# Side-chain substitutions in a minibinder against molybdenum cofactor guanylyltransferase

The surface considered here lay towards the C-terminal end of molybdenum cofactor guanylyltransferase from *Alteromonas aestuariivivens*, where helices and neighbouring loops presented a mixture of aliphatic, aromatic and polar side chains. The binder was a helical protein of 66 residues. All structures and outcomes were computed rather than measured, and real binding may differ.

Target sequence: MRQVKVAGVILAGGHSTRMGQDKTQMLVDGITLLERSRQCMLASSVNEVWIAGPQEGAHPDRRSGMGPAVVILDWLKSPLLNGFDYCVVMPVDMPLVSPQMLNYLIENAIRNKSACYFKHYFLPCVLPLSPTVNEVGEKLLSLENKLSIGRLLNLGPALELDPHPRDLNELINLNHPQDWDHFIGLREA

Starting binder sequence: MVKYISKEDFERYAEEFRDAQEDGENPQMPMSYFLSAVEKNARDAGKKLSADEVDGAAYALMERVP

Co-folded model of the target and the binder:
Amino acid sequence: MRQVKVAGVILAGGHSTRMGQDKTQMLVDGITLLERSRQCMLASSVNEVWIAGPQEGAHPDRRSGMGPAVVILDWLKSPLLNGFDYCVVMPVDMPLVSPQMLNYLIENAIRNKSACYFKHYFLPCVLPLSPTVNEVGEKLLSLENKLSIGRLLNLGPALELDPHPRDLNELINLNHPQDWDHFIGLREA
Amino acid sequence: MVKYISKEDFERYAEEFRDAQEDGENPQMPMSYFLSAVEKNARDAGKKLSADEVDGAAYALMERVP
Repeated sequence: MRQVKVAGVILAGGHSTRMGQDKTQMLVDGITLLERSRQCMLASSVNEVWIAGPQEGAHPDRRSGMGPAVVILDWLKSPLLNGFDYCVVMPVDMPLVSPQMLNYLIENAIRNKSACYFKHYFLPCVLPLSPTVNEVGEKLLSLENKLSIGRLLNLGPALELDPHPRDLNELINLNHPQDWDHFIGLREA
Repeated sequence: MVKYISKEDFERYAEEFRDAQEDGENPQMPMSYFLSAVEKNARDAGKKLSADEVDGAAYALMERVP
């Protein structure tokens, strides 16, 4: 039985109207959000990392403007992920996610042969690369003209983990300018 | 019942947590704002919250929003 292979996909697309600029280039401790995300993935059990976004060297969204679940759905069927068994998905705007958190999700997904995510938060997540989930996801999108991440994660077997409060700081996401002010204040205290 | 925060403020943070989820956004910023407020109010009252007390507050907010 061959070794399980895990792909990593960083969601770096979409433009936040709330920020007005490409937040992938904003700095935390002297490192861009994009590079922090990449370093986190590379320090985890992920075997190869791709960037989903408009940046040079990244992979533009096939269907832009339809939300992150559609981006993920397109990646689940991407030829770039041929030969991989699972995909870890992480948005660029979560600067404190640790490799250990990603590994925890990965280990649980493999053990249970399922998707894995934290209740309430949904990202970061791990999904099996399954043609069946792709087919169901496309049908739902066609019929309902929308697809949420929570719906996508639960199209096949899924393990919903309770987030431990001590890990909640890792799930901070930076959507608005005031989030940045709050985030900086937390680090200086 | 969460110490060091009024019932009105607790419900406002719970609503912000729910609204983030309904907007398809990660609700951790509302959680972080809530915990900072609880911690500040405790400090203003001369108390330092233990890790378990902070965890309890976080669980209370998450349980309020099923």

The starting design, which could not be placed confidently on the target, served as the initial running best. Each trial was made from the running best and compared with it, and substitutions were carried forward only where stated.

1. Introduced into the running best, F17Q+P27Y loosened predicted binding. It removed an aromatic ring from the binder's first helix and a rigid proline from the following loop. Neither design had a reliable pose, so contacts could not explain the loss.

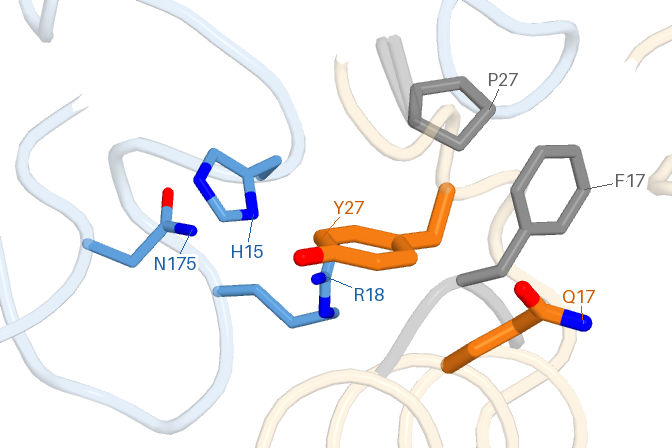
F17Q+P27Y near target His15, Arg18 and Asn175, with the old binder overlaid on the new pose (old side chains gray, new ones orange, target residues blue). Only one of the repeated predictions is pictured each time, with dashes for its possible hydrogen bonds; some don't hold up in repeat predictions, and the text doesn't count them.

2. For S32E+F34Q+M62Y, the computed consequence for complex formation was a loss. The second helix became more polar and the third acquired a tyrosine, but the binder's placement remained too uncertain to interpret.

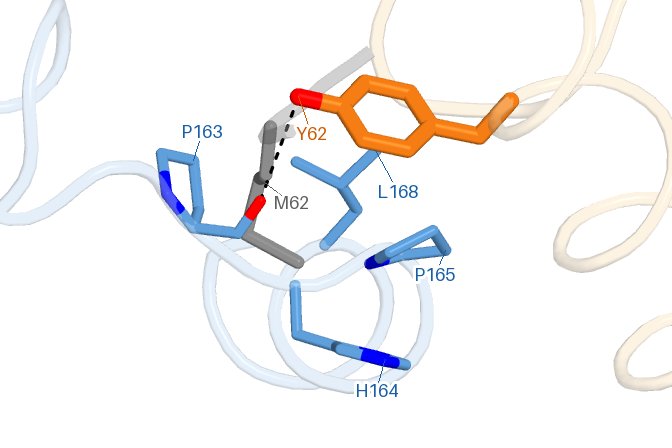
M62Y near target Pro163, His164, Pro165 and Leu168, with the old binder overlaid on the new pose.

3. Given S32T+D55R, the binder was expected to bind worse. These substitutions added a β-branch to the second helix and reversed a charge in the third, without yielding a credible interface.

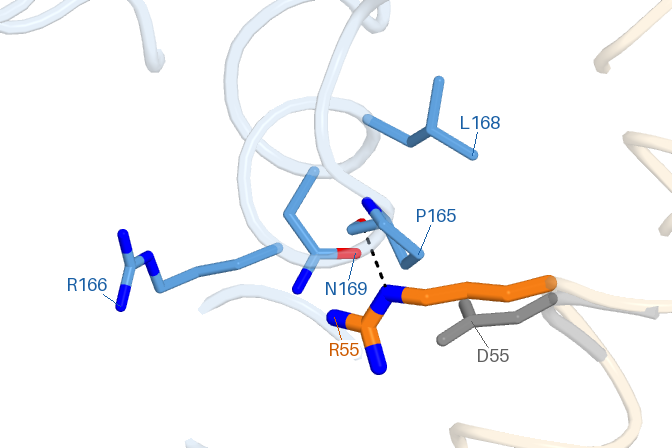
Overlay for D55R beside target Pro165, Arg166, Leu168 and Asn169.

4. Variant M29Q+D55Y had lower predicted affinity than the running best. An amide replaced a hydrophobic side chain in the second helix, and a ring replaced a carboxylate in the third. No contacts could be assigned with confidence.

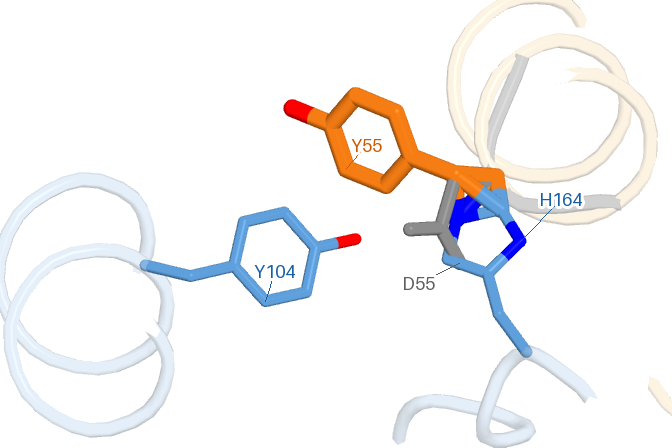
Overlay for D55Y beside target Tyr104 and His164.

5. Built into the running best, S36V+Y59M weakened modelled binding. The second and third helices each gave up a hydroxyl, the third also losing a ring, and the pose stayed unresolved.

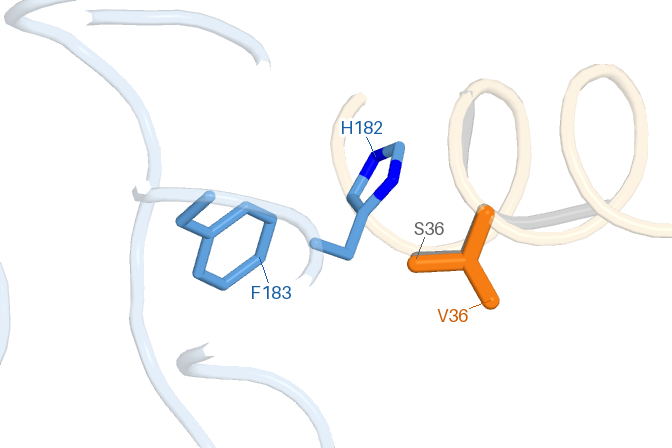
Overlay for S36V beside target His182 and Phe183.

6. The predicted effect of P27K+S36M+D52G on complex formation was unfavourable. Removing a proline and adding a glycine might have made the backbone more flexible, although no trustworthy complex was available to support this.

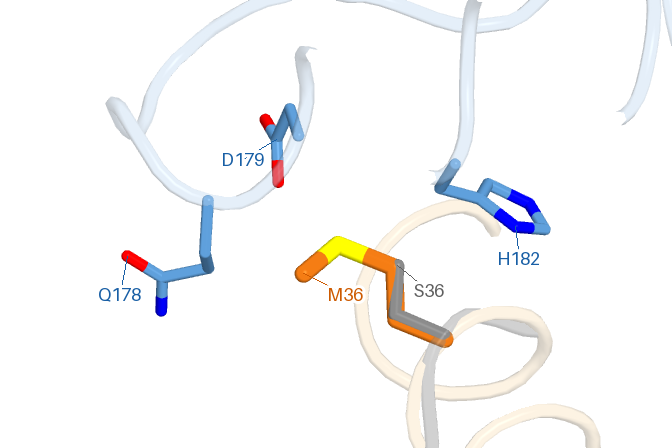
Overlay for S36M beside target Gln178, Asp179 and His182.

7. With F17M+E25S, the binder was expected to hold the target less well. The first helix exchanged a ring for a flexible chain, and the loop lost a negative charge. Where the binder sat was still in doubt.

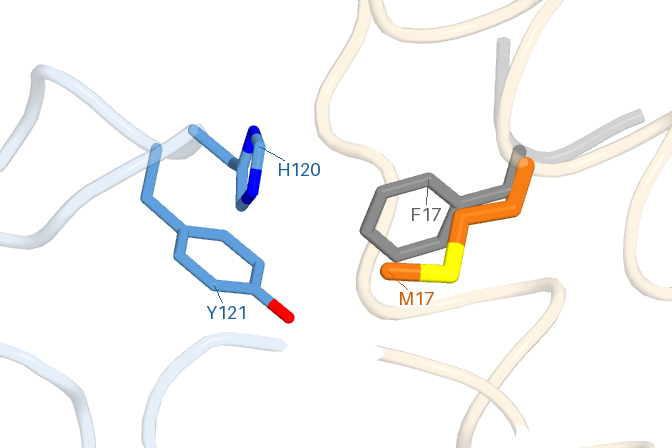
F17M beside target His120 and Tyr121.

8. Variant M29I+Y59L fell below the running best in computed affinity. Branched aliphatic residues entered the second and third helices, but there was no dependable pose from which to infer a cause.

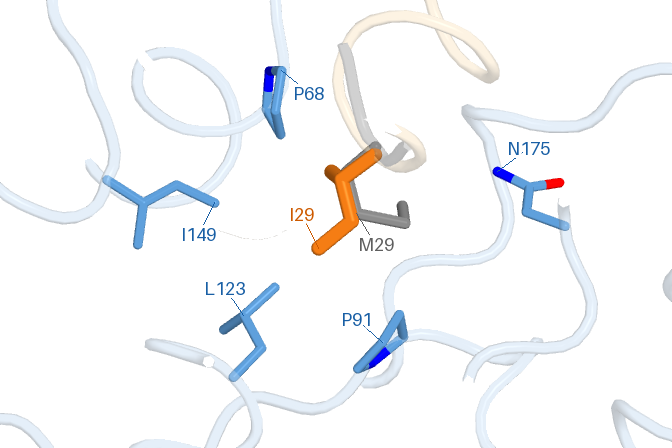
Overlay for M29I among target Pro68, Pro91, Leu123, Ile149 and Asn175.

9. Engineered into the running best, E25K+Q28M+M31F loosened predicted binding. Reversing a loop charge while making the start of the second helix more hydrophobic left the interface undefined.

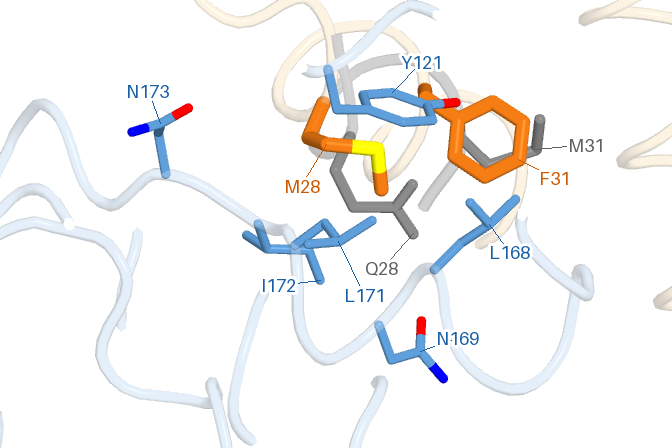
Q28M+M31F near target Tyr121, Leu168, Ile172 and Asn173.

10. For Q21L+Q28S+E63D, the computed consequence was a gain, and the variant became the running best. A confident pose now emerged. In the binder's first helix, Leu21 lay against target His120, while Ser28 in the second helix touched target Ile172 and hydrogen-bonded to the backbone of target Asn173. Leucine plausibly offered the imidazole a better nonpolar surface than glutamine had, and the short serine may have allowed a close approach to the target's main chain. Binder Asp63, in the third helix, made no persistent contact, although the three contributions could not be separated.

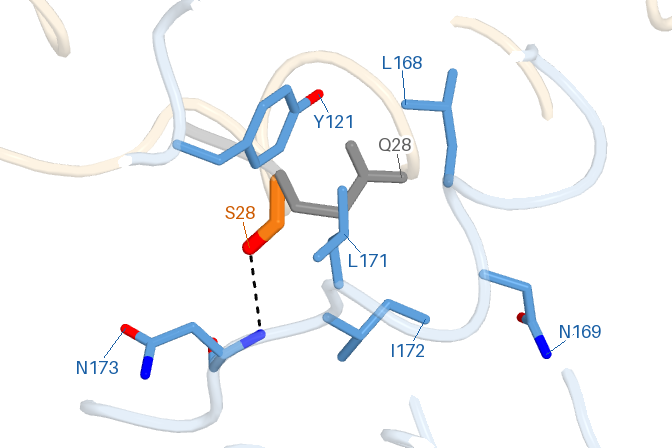
Q28S near target Tyr121, Leu171, Ile172 and Asn173.

11. Given P27F+Y33F, the binder was expected to bind far worse. Its loop residue Pro27 had rested on target His120 and Tyr121, and its second-helix Tyr33 had hydrogen-bonded to target Asp179 while lying against His182. The variant had no reliable pose. Phenylalanine lacked both the tyrosine hydroxyl and the backbone restraint of proline, and either absence could have mattered.

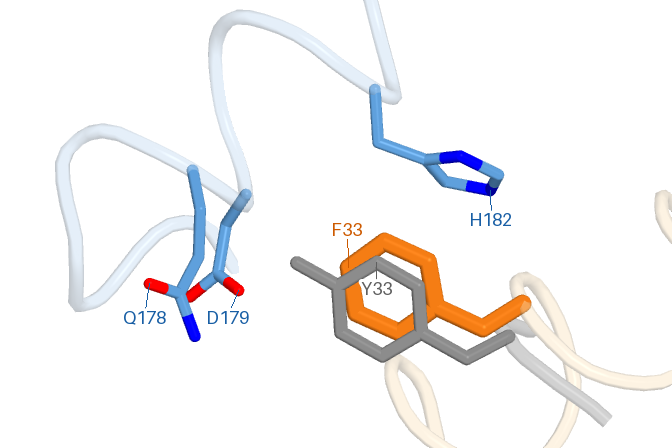
Y33F beside target Gln178, Asp179 and His182.

12. Variant S28Q+S32E had lower predicted affinity than the running best. The restored binder Gln28 reached target Tyr121, Leu168, Leu171 and Ile172, hydrogen-bonding to Tyr121 and the Leu168 backbone, but gave up the bond to Asn173. Binder Glu32 lay against Ile172, whereas Ser32 had bonded to target His182, a role that binder Ser36 took over. Binder Met31 also lost contact with Leu168, and the binder's Val65 backbone lost its bond to target His120. The longer side chains may thus have gained contacts at the expense of the overall fit.

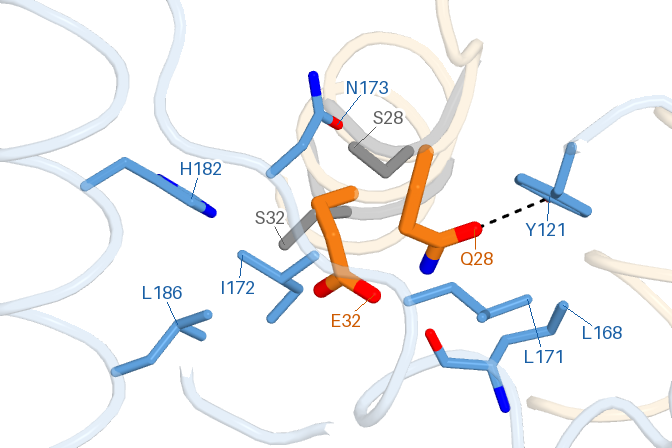
S28Q+S32E among target Tyr121, Leu168, Ile172, Asn173 and His182.

13. Introduced into the running best, Y33N+V65A+P66M greatly weakened modelled binding, and the pose became uncertain. Asparagine was probably too short to span target Asp179 and His182 as binder Tyr33 had done. However, the binder's tail also changed, where Val65 had made a backbone hydrogen bond to target His120 and Pro66 had grazed target Lys119 and His120.

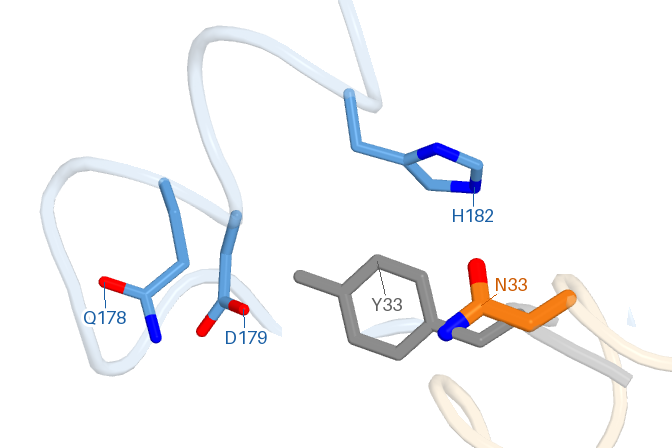
Y33N beside target Gln178, Asp179 and His182.

14. The predicted effect of V38A+A58V on complex formation was favourable, and both substitutions were carried forward. In the binder's third helix, Ala58 had touched only target Pro165, whereas Val58 also reached Leu168, suggesting fuller coverage of this hydrophobic patch. Position 38, in the second helix, made no stable target contact with either residue, though an indirect effect was possible. In the binder's tail, Val65 exchanged its hydrogen bond to target His120 for packing, and the Pro66 backbone bonded to target Lys119. Binder Phe17 and Asn26 lost contact with target His120 and Tyr121, respectively.

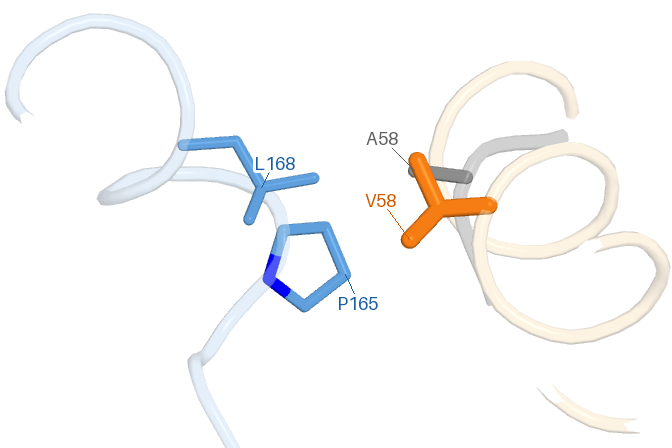
A58V beside target Pro165 and Leu168.

15. With A57L+M62Y, the binder was expected to bind far better, and this variant became the running best. Its third-helix Met62 had lain against target Tyr121 and Leu168. Tyr62 instead contacted target His120, Tyr121 and Pro163 and hydrogen-bonded to the Pro163 backbone, so a ring with a polar tip appeared to suit this site. Position 57 had no lasting target contact before or after. Binder Phe17 regained His120, and binder Tyr59 packed against and hydrogen-bonded to target Asp162, while the tail's bond to Lys119 disappeared. M62Y had also been part of the loss in trial 2, so any benefit from it probably depended on the surrounding sequence.

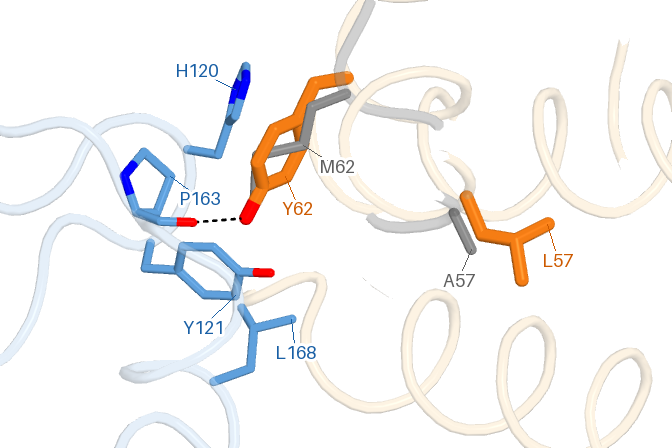
A57L+M62Y near target His120, Tyr121, Pro163 and Leu168.

16. Variant M29V+Y62I had far lower computed affinity than the running best and could not be placed confidently. Binder Met29 had extended from the second helix to target Ile172 and Asp179, a distance that valine might not cover. Isoleucine offered neither the ring nor the hydroxyl with which binder Tyr62 had engaged the target loops.

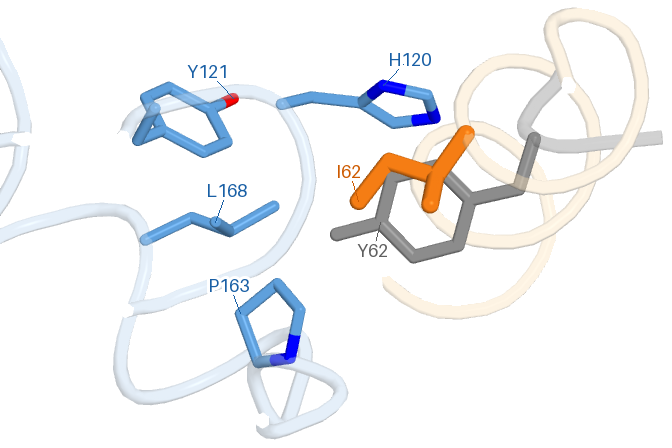
Y62I near target His120, Tyr121, Pro163 and Leu168.

17. Built into the running best, L21A+V58T sharply loosened predicted binding. Binder Leu21 had packed against target His120, but Ala21 only brushed that residue and its neighbour Phe122. Binder Thr58 kept target Pro165 and lost Leu168, consistent with a hydroxyl being a poor replacement for a methyl group there. Binder Met29 also lost target Ile172. New contacts from binder Ser28 to target Tyr121 and the Leu171 backbone, and from binder Tyr33 to the target Asp179 backbone, evidently did not compensate.

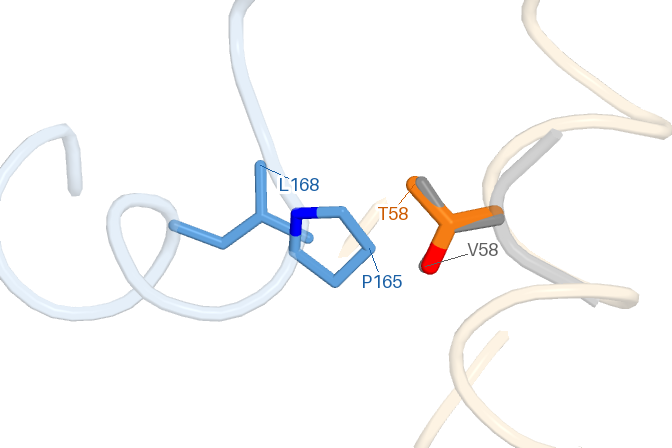
V58T beside target Pro165 and Leu168.

18. For F17M+D55E, the computed consequence was a large loss, with no dependable pose remaining. Binder Phe17 had met target His120, and binder Asp55 had lain against target Pro165. The replacements preserved hydrophobicity and charge, respectively, which suggested that shape or length mattered at one or both positions.

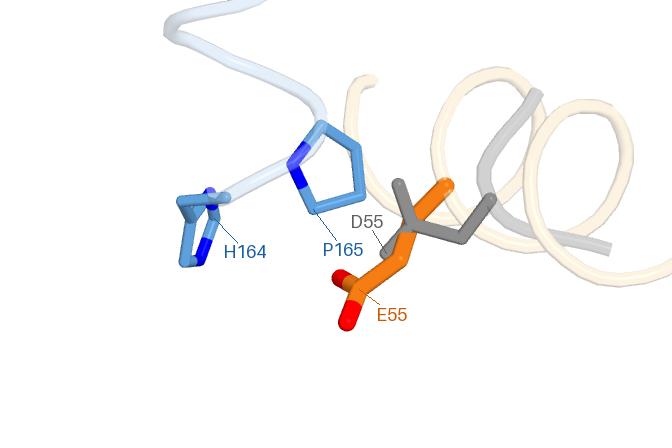
D55E beside target His164 and Pro165.

The best design overall was that of trial 15, which carried Q21L+Q28S+V38A+A57L+A58V+M62Y+E63D. It had a confidently modelled interface and was predicted to bind far better than the starting design.

Final binder sequence: MVKYISKEDFERYAEEFRDALEDGENPSMPMSYFLSAAEKNARDAGKKLSADEVDGLVYALYDRVP

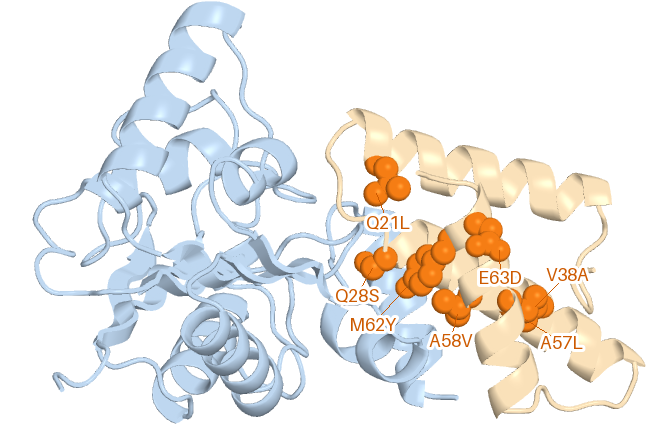
The final complex, with the target in pale blue, the binder in pale orange and side chains that differ from the start as orange spheres.

Taken together, the predictions favoured a binder that engaged three neighbouring regions of the target. At the target's His120 and Tyr121 loop, they favoured rings and substantial nonpolar side chains, supplied by binder Phe17, Leu21, Pro27, Tyr62 and Val65, with Tyr62 also bonding to the backbone of target Pro163. At the hydrophobic patch of target Pro165 and Leu168, they favoured a compact nonpolar residue, binder Val58, accompanied by Met31, Asp55 and a Tyr59 that reached target Asp162. From target Ile172 to His182, they favoured small hydrogen-bonding residues at binder positions 28 and 32, a long nonpolar side chain at 29 and tyrosine at 33.

The predictions disfavoured variants that lengthened the side chains at binder positions 28, 32 or 55, shortened those at 21 or 29, made 58 polar, or replaced Phe17, Pro27, Tyr33 or Tyr62. Because every trial combined substitutions, each of these preferences remained an inference from groups of changes and their modelled contacts.